# Tuning a nanobody against 8-oxo-dGTP diphosphatase

The target is a bacterial 8-oxo-dGTP diphosphatase: MKKEINVVGAVLVKENKILCCQRGPGRSLAYLWEFPGGKIEVGETKIDALARELKEELKISVSIEKNEFAFCRFDYDFGVVHLTTFICHLIDGEPELTEHIAIKWLEPKDIGELDWETADLPTVSKIVQEGIR

The starting nanobody, numbered sequentially rather than by an antibody scheme: QVQLVESGGGLVQAGGSLRLSCAASGFTYPVWRMEWYRQAPGKEREGVAGIIMIGHGTRYADSVKGRFTISRDNAKNTVYLQMNSLKPEDTAVYYCNVQASPAPGTIREYWGQGTQVTVSA

A model of the two together, with the target as the first chain:
Amino acid sequence: MKKEINVVGAVLVKENKILCCQRGPGRSLAYLWEFPGGKIEVGETKIDALARELKEELKISVSIEKNEFAFCRFDYDFGVVHLTTFICHLIDGEPELTEHIAIKWLEPKDIGELDWETADLPTVSKIVQEGIR
Amino acid sequence: QVQLVESGGGLVQAGGSLRLSCAASGFTYPVWRMEWYRQAPGKEREGVAGIIMIGHGTRYADSVKGRFTISRDNAKNTVYLQMNSLKPEDTAVYYCNVQASPAPGTIREYWGQGTQVTVSA
């Protein structure tokens, strides 16, 4: 029975652009693009986990909209991922690369040109079709 | 009922070209990604090329970069794999894979039956 993995991700918005992050080598899904975030740890809410992950991965503080933006379940070889995404707005800091190998700030119309990991695709589609504001 | 029908396989000499097609039908729900995989005798199935359906994002295995090109025709729900400069090591059964959401919030994989590509020296 595959491991169940609950993760959160940020649709981080600045000046009508969205932060897109590229995964590094050496792990599953290397070089694919994703929204920044990570696993929910025991005792965390989704929003707390997302705030913690953004501080750890990108050294930033954000406001996180309470309503969930999108959801995806996908059965990867390494586990079943349940991804919930949230719209976020930058409060403090500028994104720093710690684990990702690249970042891009892209307008909604352009994000579909990246090779996204599967679990992020419903979020990408919603952004492309509906915009963020 | 969903169906994936691969076509375009065959026998070709090294250096030649083939064009594979995967026609996807019966998907009344979002299709997110279409990919080509291949499996040679005695080996595990490996990814060859993929394309996301909401833009132009593509990916290629290193062994085929510059020789293979994936493309799509959304009106026909069809993806193509143009294979140029074929080598004997490209010999395999090529499978189409579709990632789609039959229910909100879930993506599932669907596989075709495969088409044989044989590249002779």

All structures and binding outcomes here are computed predictions, with no experiment behind them.

## I54→V

I54, in the binder's CDR2 loop, rests against V124 and S125 on a target helix. Valine shortens it by one carbon. According to the prediction, this mutant binds about as well as the starting design, which remains the incumbent. V54 loses V124 but keeps S125, so a smaller nonpolar side chain seems sufficient.

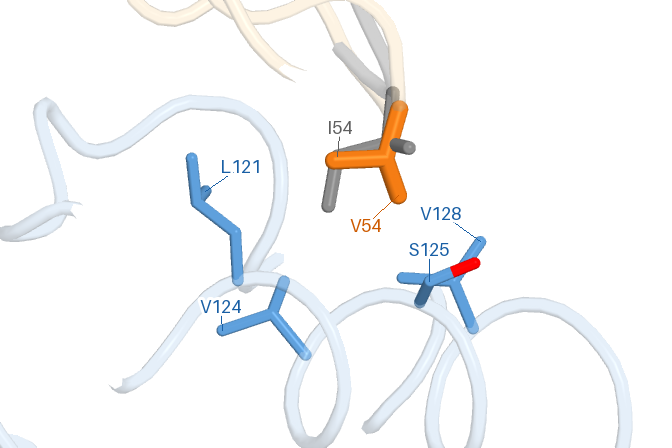
I54→V beside target V124 and S125, with the old side chain gray, the new one orange and target residues blue. Only one of the repeated predictions is pictured each time, with dashes for its possible hydrogen bonds; the text counts only contacts that most of the models share.

## I54→V + I107→F + E109→R

The same valine now accompanies two CDR3 mutations. I107 nestles among target C72, F74, T118 and P122 and pairs its backbone with R73, while E109 leans on target F74. In this mutant, predicted recognition is far poorer than in the incumbent. No reliable binding arrangement emerges. Since valine alone is tolerated, suspicion falls on the CDR3 pair.

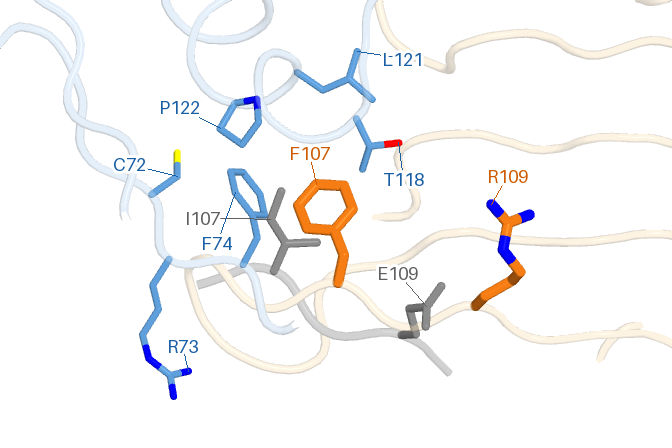
I107→F and E109→R near target C72, F74, T118 and P122.

## G55→K + G105→D + T106→I

G55 in CDR2 grazes target G112 and E113. In CDR3, G105 makes a backbone hydrogen bond with target R73, which T106 only brushes. The way I see it, this combination is a loss for predicted binding.

K55 bonds to the target's G112 backbone and D105 reaches target F71. However, binder R33 and I52 lose target L121, and binder W32 loses target S125. The new contacts may not repay a loosened hold on that helix.

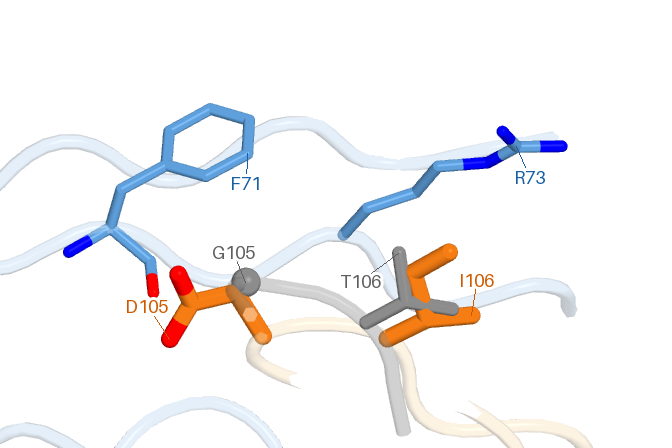
G105→D and T106→I beside target F71 and R73.

## G55→T + G105→Y + I107→M

The binder glycines next to target G112 and R73 gain side chains, and flexible methionine replaces the isoleucine lying against target F74 and P122. The prediction has this mutant binding far worse than the incumbent. The nanobody cannot be placed with confidence, so no contacts tell us which mutation is responsible.

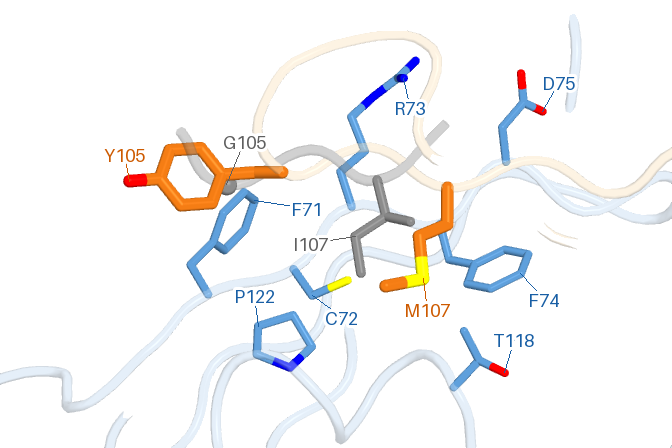
I107→M and G105→Y with target F71, R73, F74 and P122.

## I52→R + I54→S + T106→N

I52 in CDR2 contacts target G112 and L121, and I54 covers target V124 and S125. Both become polar, while T106, at the edge of target R73, becomes asparagine. Modelled recognition in this mutant falls far below the incumbent's.

R52 meets target D115 and bonds to the L114 backbone, S54 finds no lasting partner, and N106 stays peripheral. Binder H56 and G57 lose their backbone bonds to target G112, suggesting that the isoleucines help seat the whole loop.

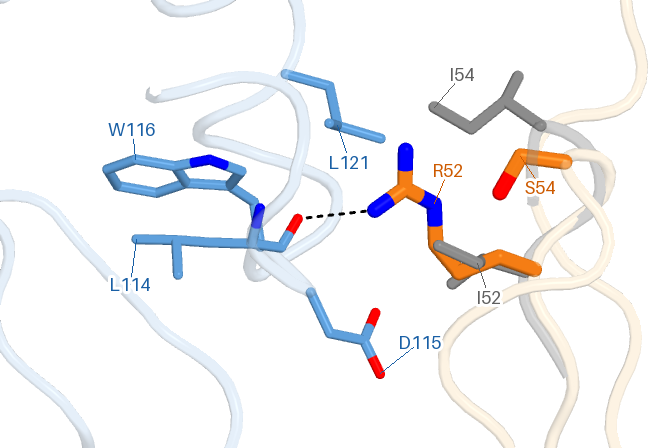
I52→R and I54→S near target L114, D115 and L121, with the old binder laid onto the new pose.

## I54→T

Threonine puts a hydroxyl where I54 meets target V124 and S125. I read this as a large loss for predicted binding. T54 merely skims target G112, and the backbone bonds from binder H56 and G57 disappear again. Threonine is nearly the same shape as the tolerated valine, which makes polarity the likely problem.

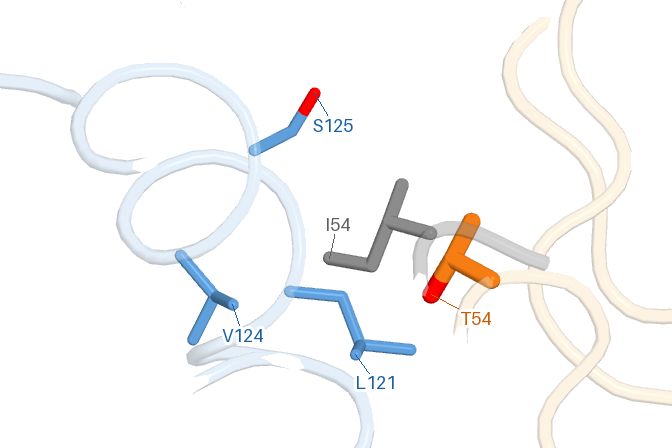
I54→T beside target L121, V124 and S125.

## T106→I

T106, in only marginal contact with target R73, trades its hydroxyl for more hydrocarbon. According to the prediction, binding is about the same as the incumbent's, and the mutation is not kept. I106 does lie against target R73, apparently to little benefit. This suggests that the earlier loss with G55→K + G105→D + T106→I owes more to the glycine replacements.

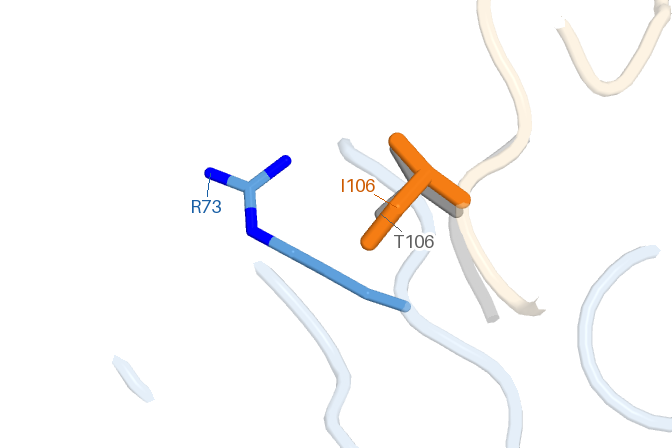
T106→I beside target R73.

## I52→R

Arginine alone now replaces the isoleucine touching target G112 and L121. In this mutant, computed recognition is far poorer than in the incumbent. R52 bonds to the target's L114 backbone, but binder W32 loses target P122 and S125, and binder R33 loses target L121. Accommodating a long, charged side chain probably shifts the nanobody away from this helix, despite some new contacts elsewhere.

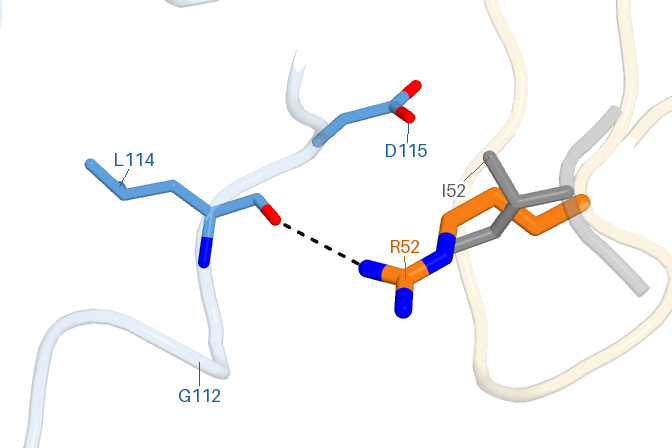
I52→R near target G112, L114 and D115, with the old binder superimposed on the new pose.

## I52→N + G55→E + T106→S

An amide replaces I52 against target L121, an acid replaces G55 near target E113, and T106 shrinks beside target R73. As I see it, the set is a heavy loss for predicted binding. No dependable complex forms in the model. Lost nonpolar packing and charge repulsion are both plausible, but this mutant cannot separate them.

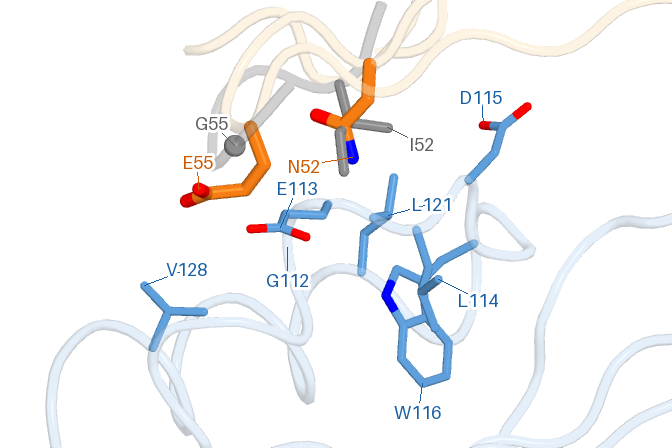
I52→N and G55→E among target G112, E113 and L121.

## G55→E

Glutamate is the only change here, at the glycine that lightly touches target G112 and E113. The mutant is predicted to bind far worse than the incumbent. E55 contacts target G112 and V128, while binder I54 loses target V124 and binder R33 loses target L121. The added side chain may nudge its neighbors out of position.

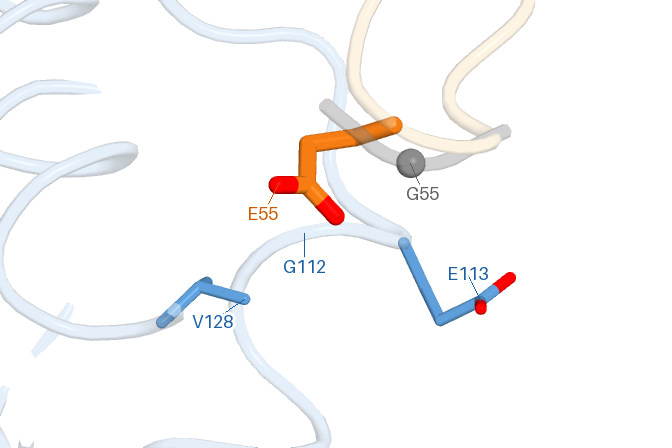
G55→E with target G112, E113 and V128.

## G55→N

The same glycine, bordering target G112 and E113, becomes uncharged asparagine. In this mutant, expected recognition is far poorer than in the incumbent. The model finds no convincing placement. Charge cannot explain both single mutations, so the loop probably depends on glycine's small size or its unusual backbone freedom.

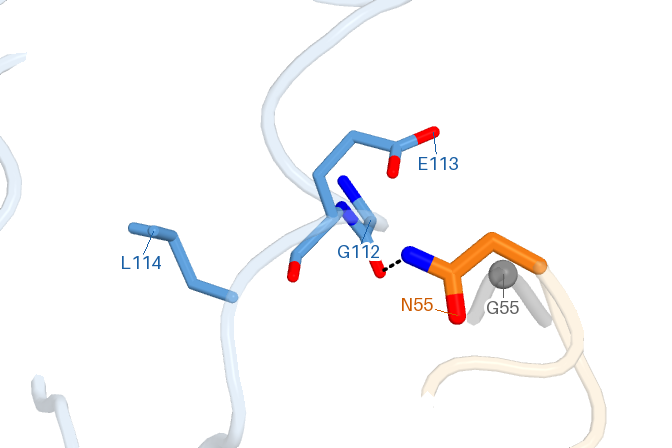
G55→N near target G112, E113 and L114.

## I54→P

Proline offers a nonpolar ring where I54 meets target V124 and S125. To my eye, this is a loss for modelled binding, though a smaller one than with threonine. P54 retains both partners, so the contacts do not explain the result. Proline's constrained backbone may suit the loop poorly.

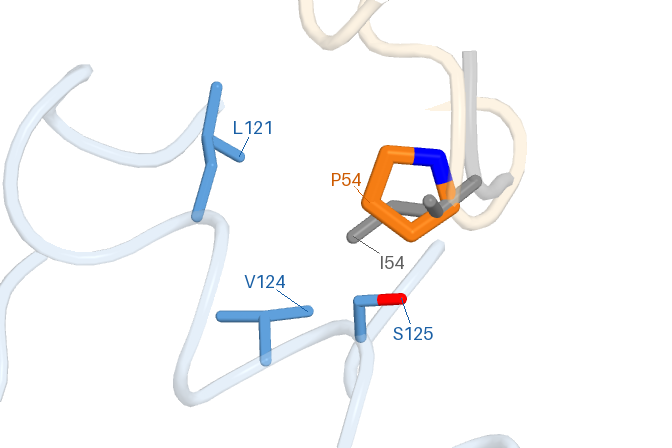
I54→P beside target V124 and S125.

## I107→W

The largest side chain replaces I107, between target strand residues C72 and F74 and helix residues T118 and P122. According to the prediction, this mutant binds far worse than the incumbent. It yields no trustworthy docked structure. The groove between strand and helix is probably too tight for an indole ring.

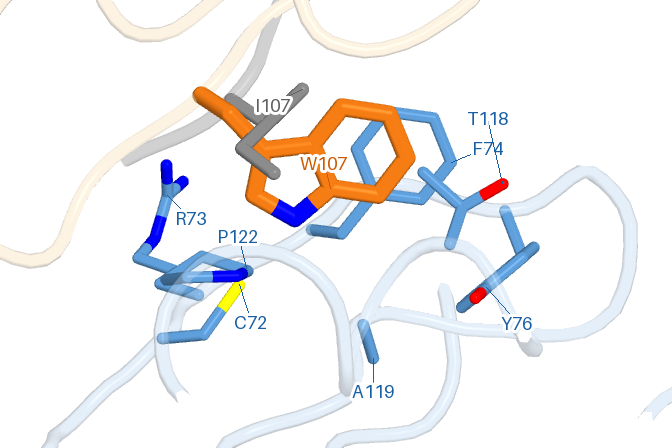
I107→W among target C72, F74, T118 and P122.

## G55→N + T106→D + I107→L

Asparagine returns near target G112, T106 becomes acidic beside target R73, and I107 changes its branching against target F74. Predicted recognition in this mutant is far below the incumbent's. Its position on the target is unresolved. G55→N does this by itself, so we learn little about the other mutations.

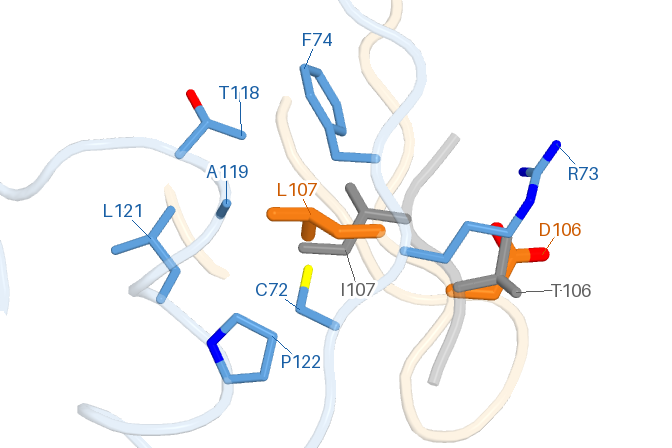
I107→L and T106→D near target R73, F74 and T118.

## P30→G + I54→V + G105→Y

P30 in CDR1 has no stable contact with the target, I54 touches target V124 and S125, and G105 pairs with the target's R73 backbone. The way I see it, this combination is a gain for predicted binding. All three mutations carry forward into the new incumbent.

Y105 keeps the backbone bond and lies against target F71, V54 holds target S125, and G30 remains without a steady partner. Binder I107 gains a backbone bond to target D75, while binder R33 and E109 lose target L121 and F74, respectively.

Aromatic packing is an attractive explanation, since valine alone is neutral, but no mutant isolates tyrosine from P30→G. Notice that G105→Y also appeared in a much poorer mutant, where its companions may have masked any benefit.

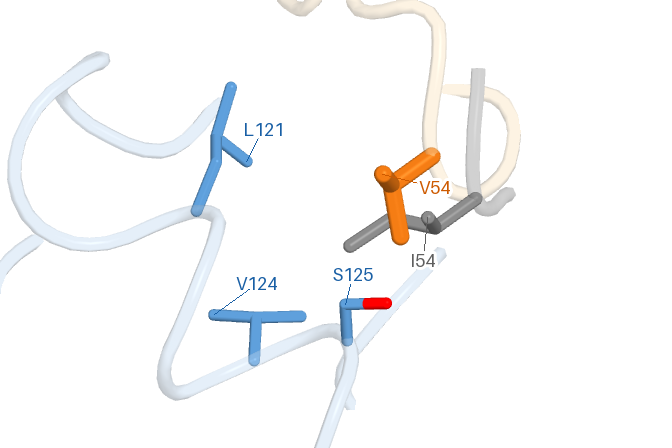
I54→V with target L121, V124 and S125.

## Q99→H

In the new incumbent, Q99 of CDR3 touches target F74 and T118 and hydrogen-bonds to the latter. The histidine mutant is predicted to bind better, and it becomes the incumbent.

H99 preserves those contacts. Elsewhere, binder T106 gains a hydrogen bond to target R73 and binder R59 loses target L32. The contacts alone give no clear explanation, though a rigid ring may make the same interactions with less flexibility to surrender.

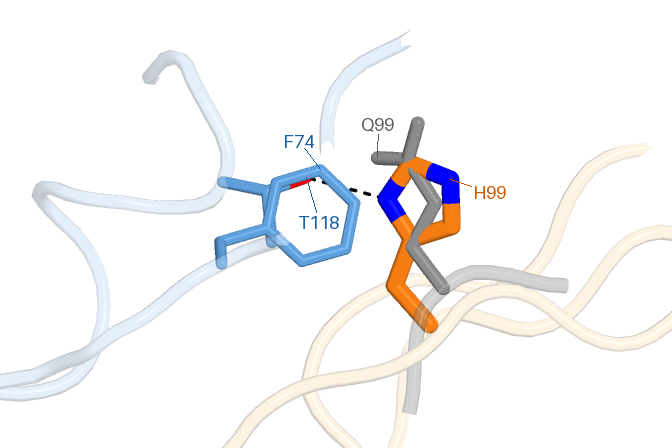
Q99→H beside target F74 and T118.

## I52→L + I107→L + R108→H

Leucines replace I52, on target L121, and I107, on target F74, T118 and P122. R108 in CDR3, which scarcely reaches target F74, becomes histidine. In this mutant, modelled recognition is far poorer than in the incumbent.

L52 spreads onto target D115 and W116, L107 gains target C72 and D75 but loses P122, and H108 meets target D75. Binder R59 loses its salt bridge to target D115, and binder G57 its bond to target G112. Altered branching may disturb these neighbors, although no single mutation can be blamed.

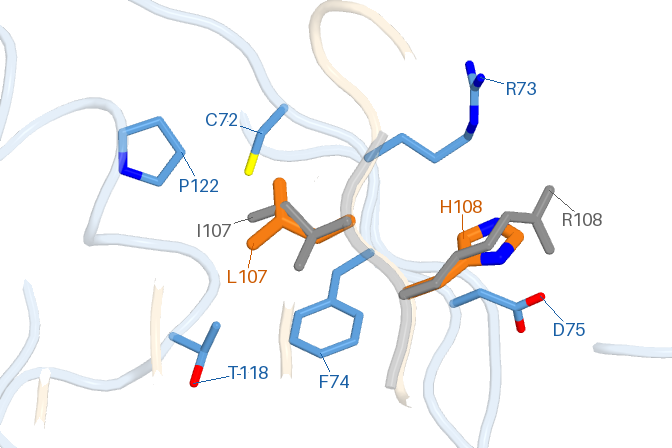
I107→L and R108→H near target F74, D75 and P122.

## I107→F

Phenylalanine alone replaces the isoleucine against target F74, T118 and P122. I take this as a large loss for predicted binding relative to the incumbent. F107 gains target C72 and a backbone bond to D75 but gives up T118, and binder T106 loses its bond to target R73. As with tryptophan, an aromatic ring seems to fit this groove poorly.

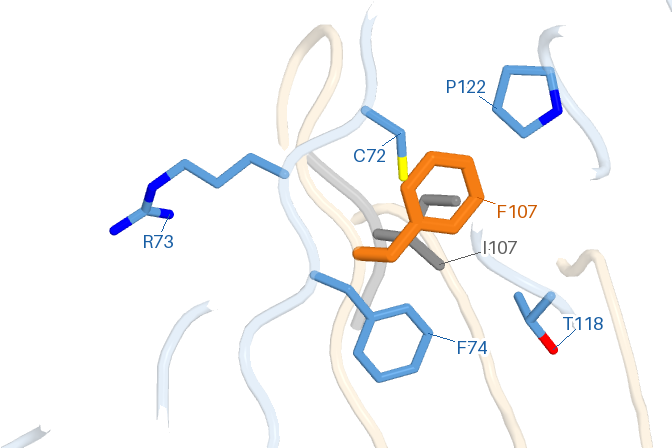
I107→F among target C72, F74, T118 and P122.

## The resulting design

The best design carries P30→G + I54→V + Q99→H + G105→Y and is predicted to bind far better than the starting nanobody.

Its sequence is: QVQLVESGGGLVQAGGSLRLSCAASGFTYGVWRMEWYRQAPGKEREGVAGIIMVGHGTRYADSVKGRFTISRDNAKNTVYLQMNSLKPEDTAVYYCNVHASPAPYTIREYWGQGTQVTVSA

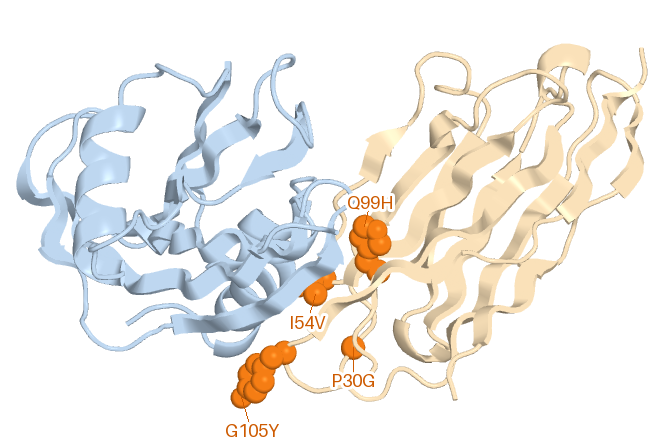
The final complex, with the target pale blue, the binder pale orange and side chains that differ from the start as orange spheres.

## What this target wants from a binder

The predictions favor a CDR3 that pairs with the target strand at R73 through the backbones of Y105 and I107. Isoleucine suits the neighboring groove, where phenylalanine and tryptophan are each very costly. Leucine and methionine appear there only in poor combinations. Histidine is preferred to glutamine at 99, against target F74 and T118. Tyrosine at 105 can cover target F71, although its support comes only alongside G30 and V54. Position 106 accepts threonine or isoleucine.

Along the target helix from L121 to S125, the models favor nonpolar packing from binder W32, I52 and either isoleucine or valine at 54. Glycine is preferred at 55, next to the backbone bonds that binder H56 and G57 make with target G112. Binder R33 and R59 supply positive charge for target D115, though neither they nor W32 are varied here.

The predictions argue against arginine at 52, polar residues or proline at 54, side chains at 55 and aromatic bulk at 107. They also favor protecting the existing fit, since a new contact often comes at the cost of others nearby.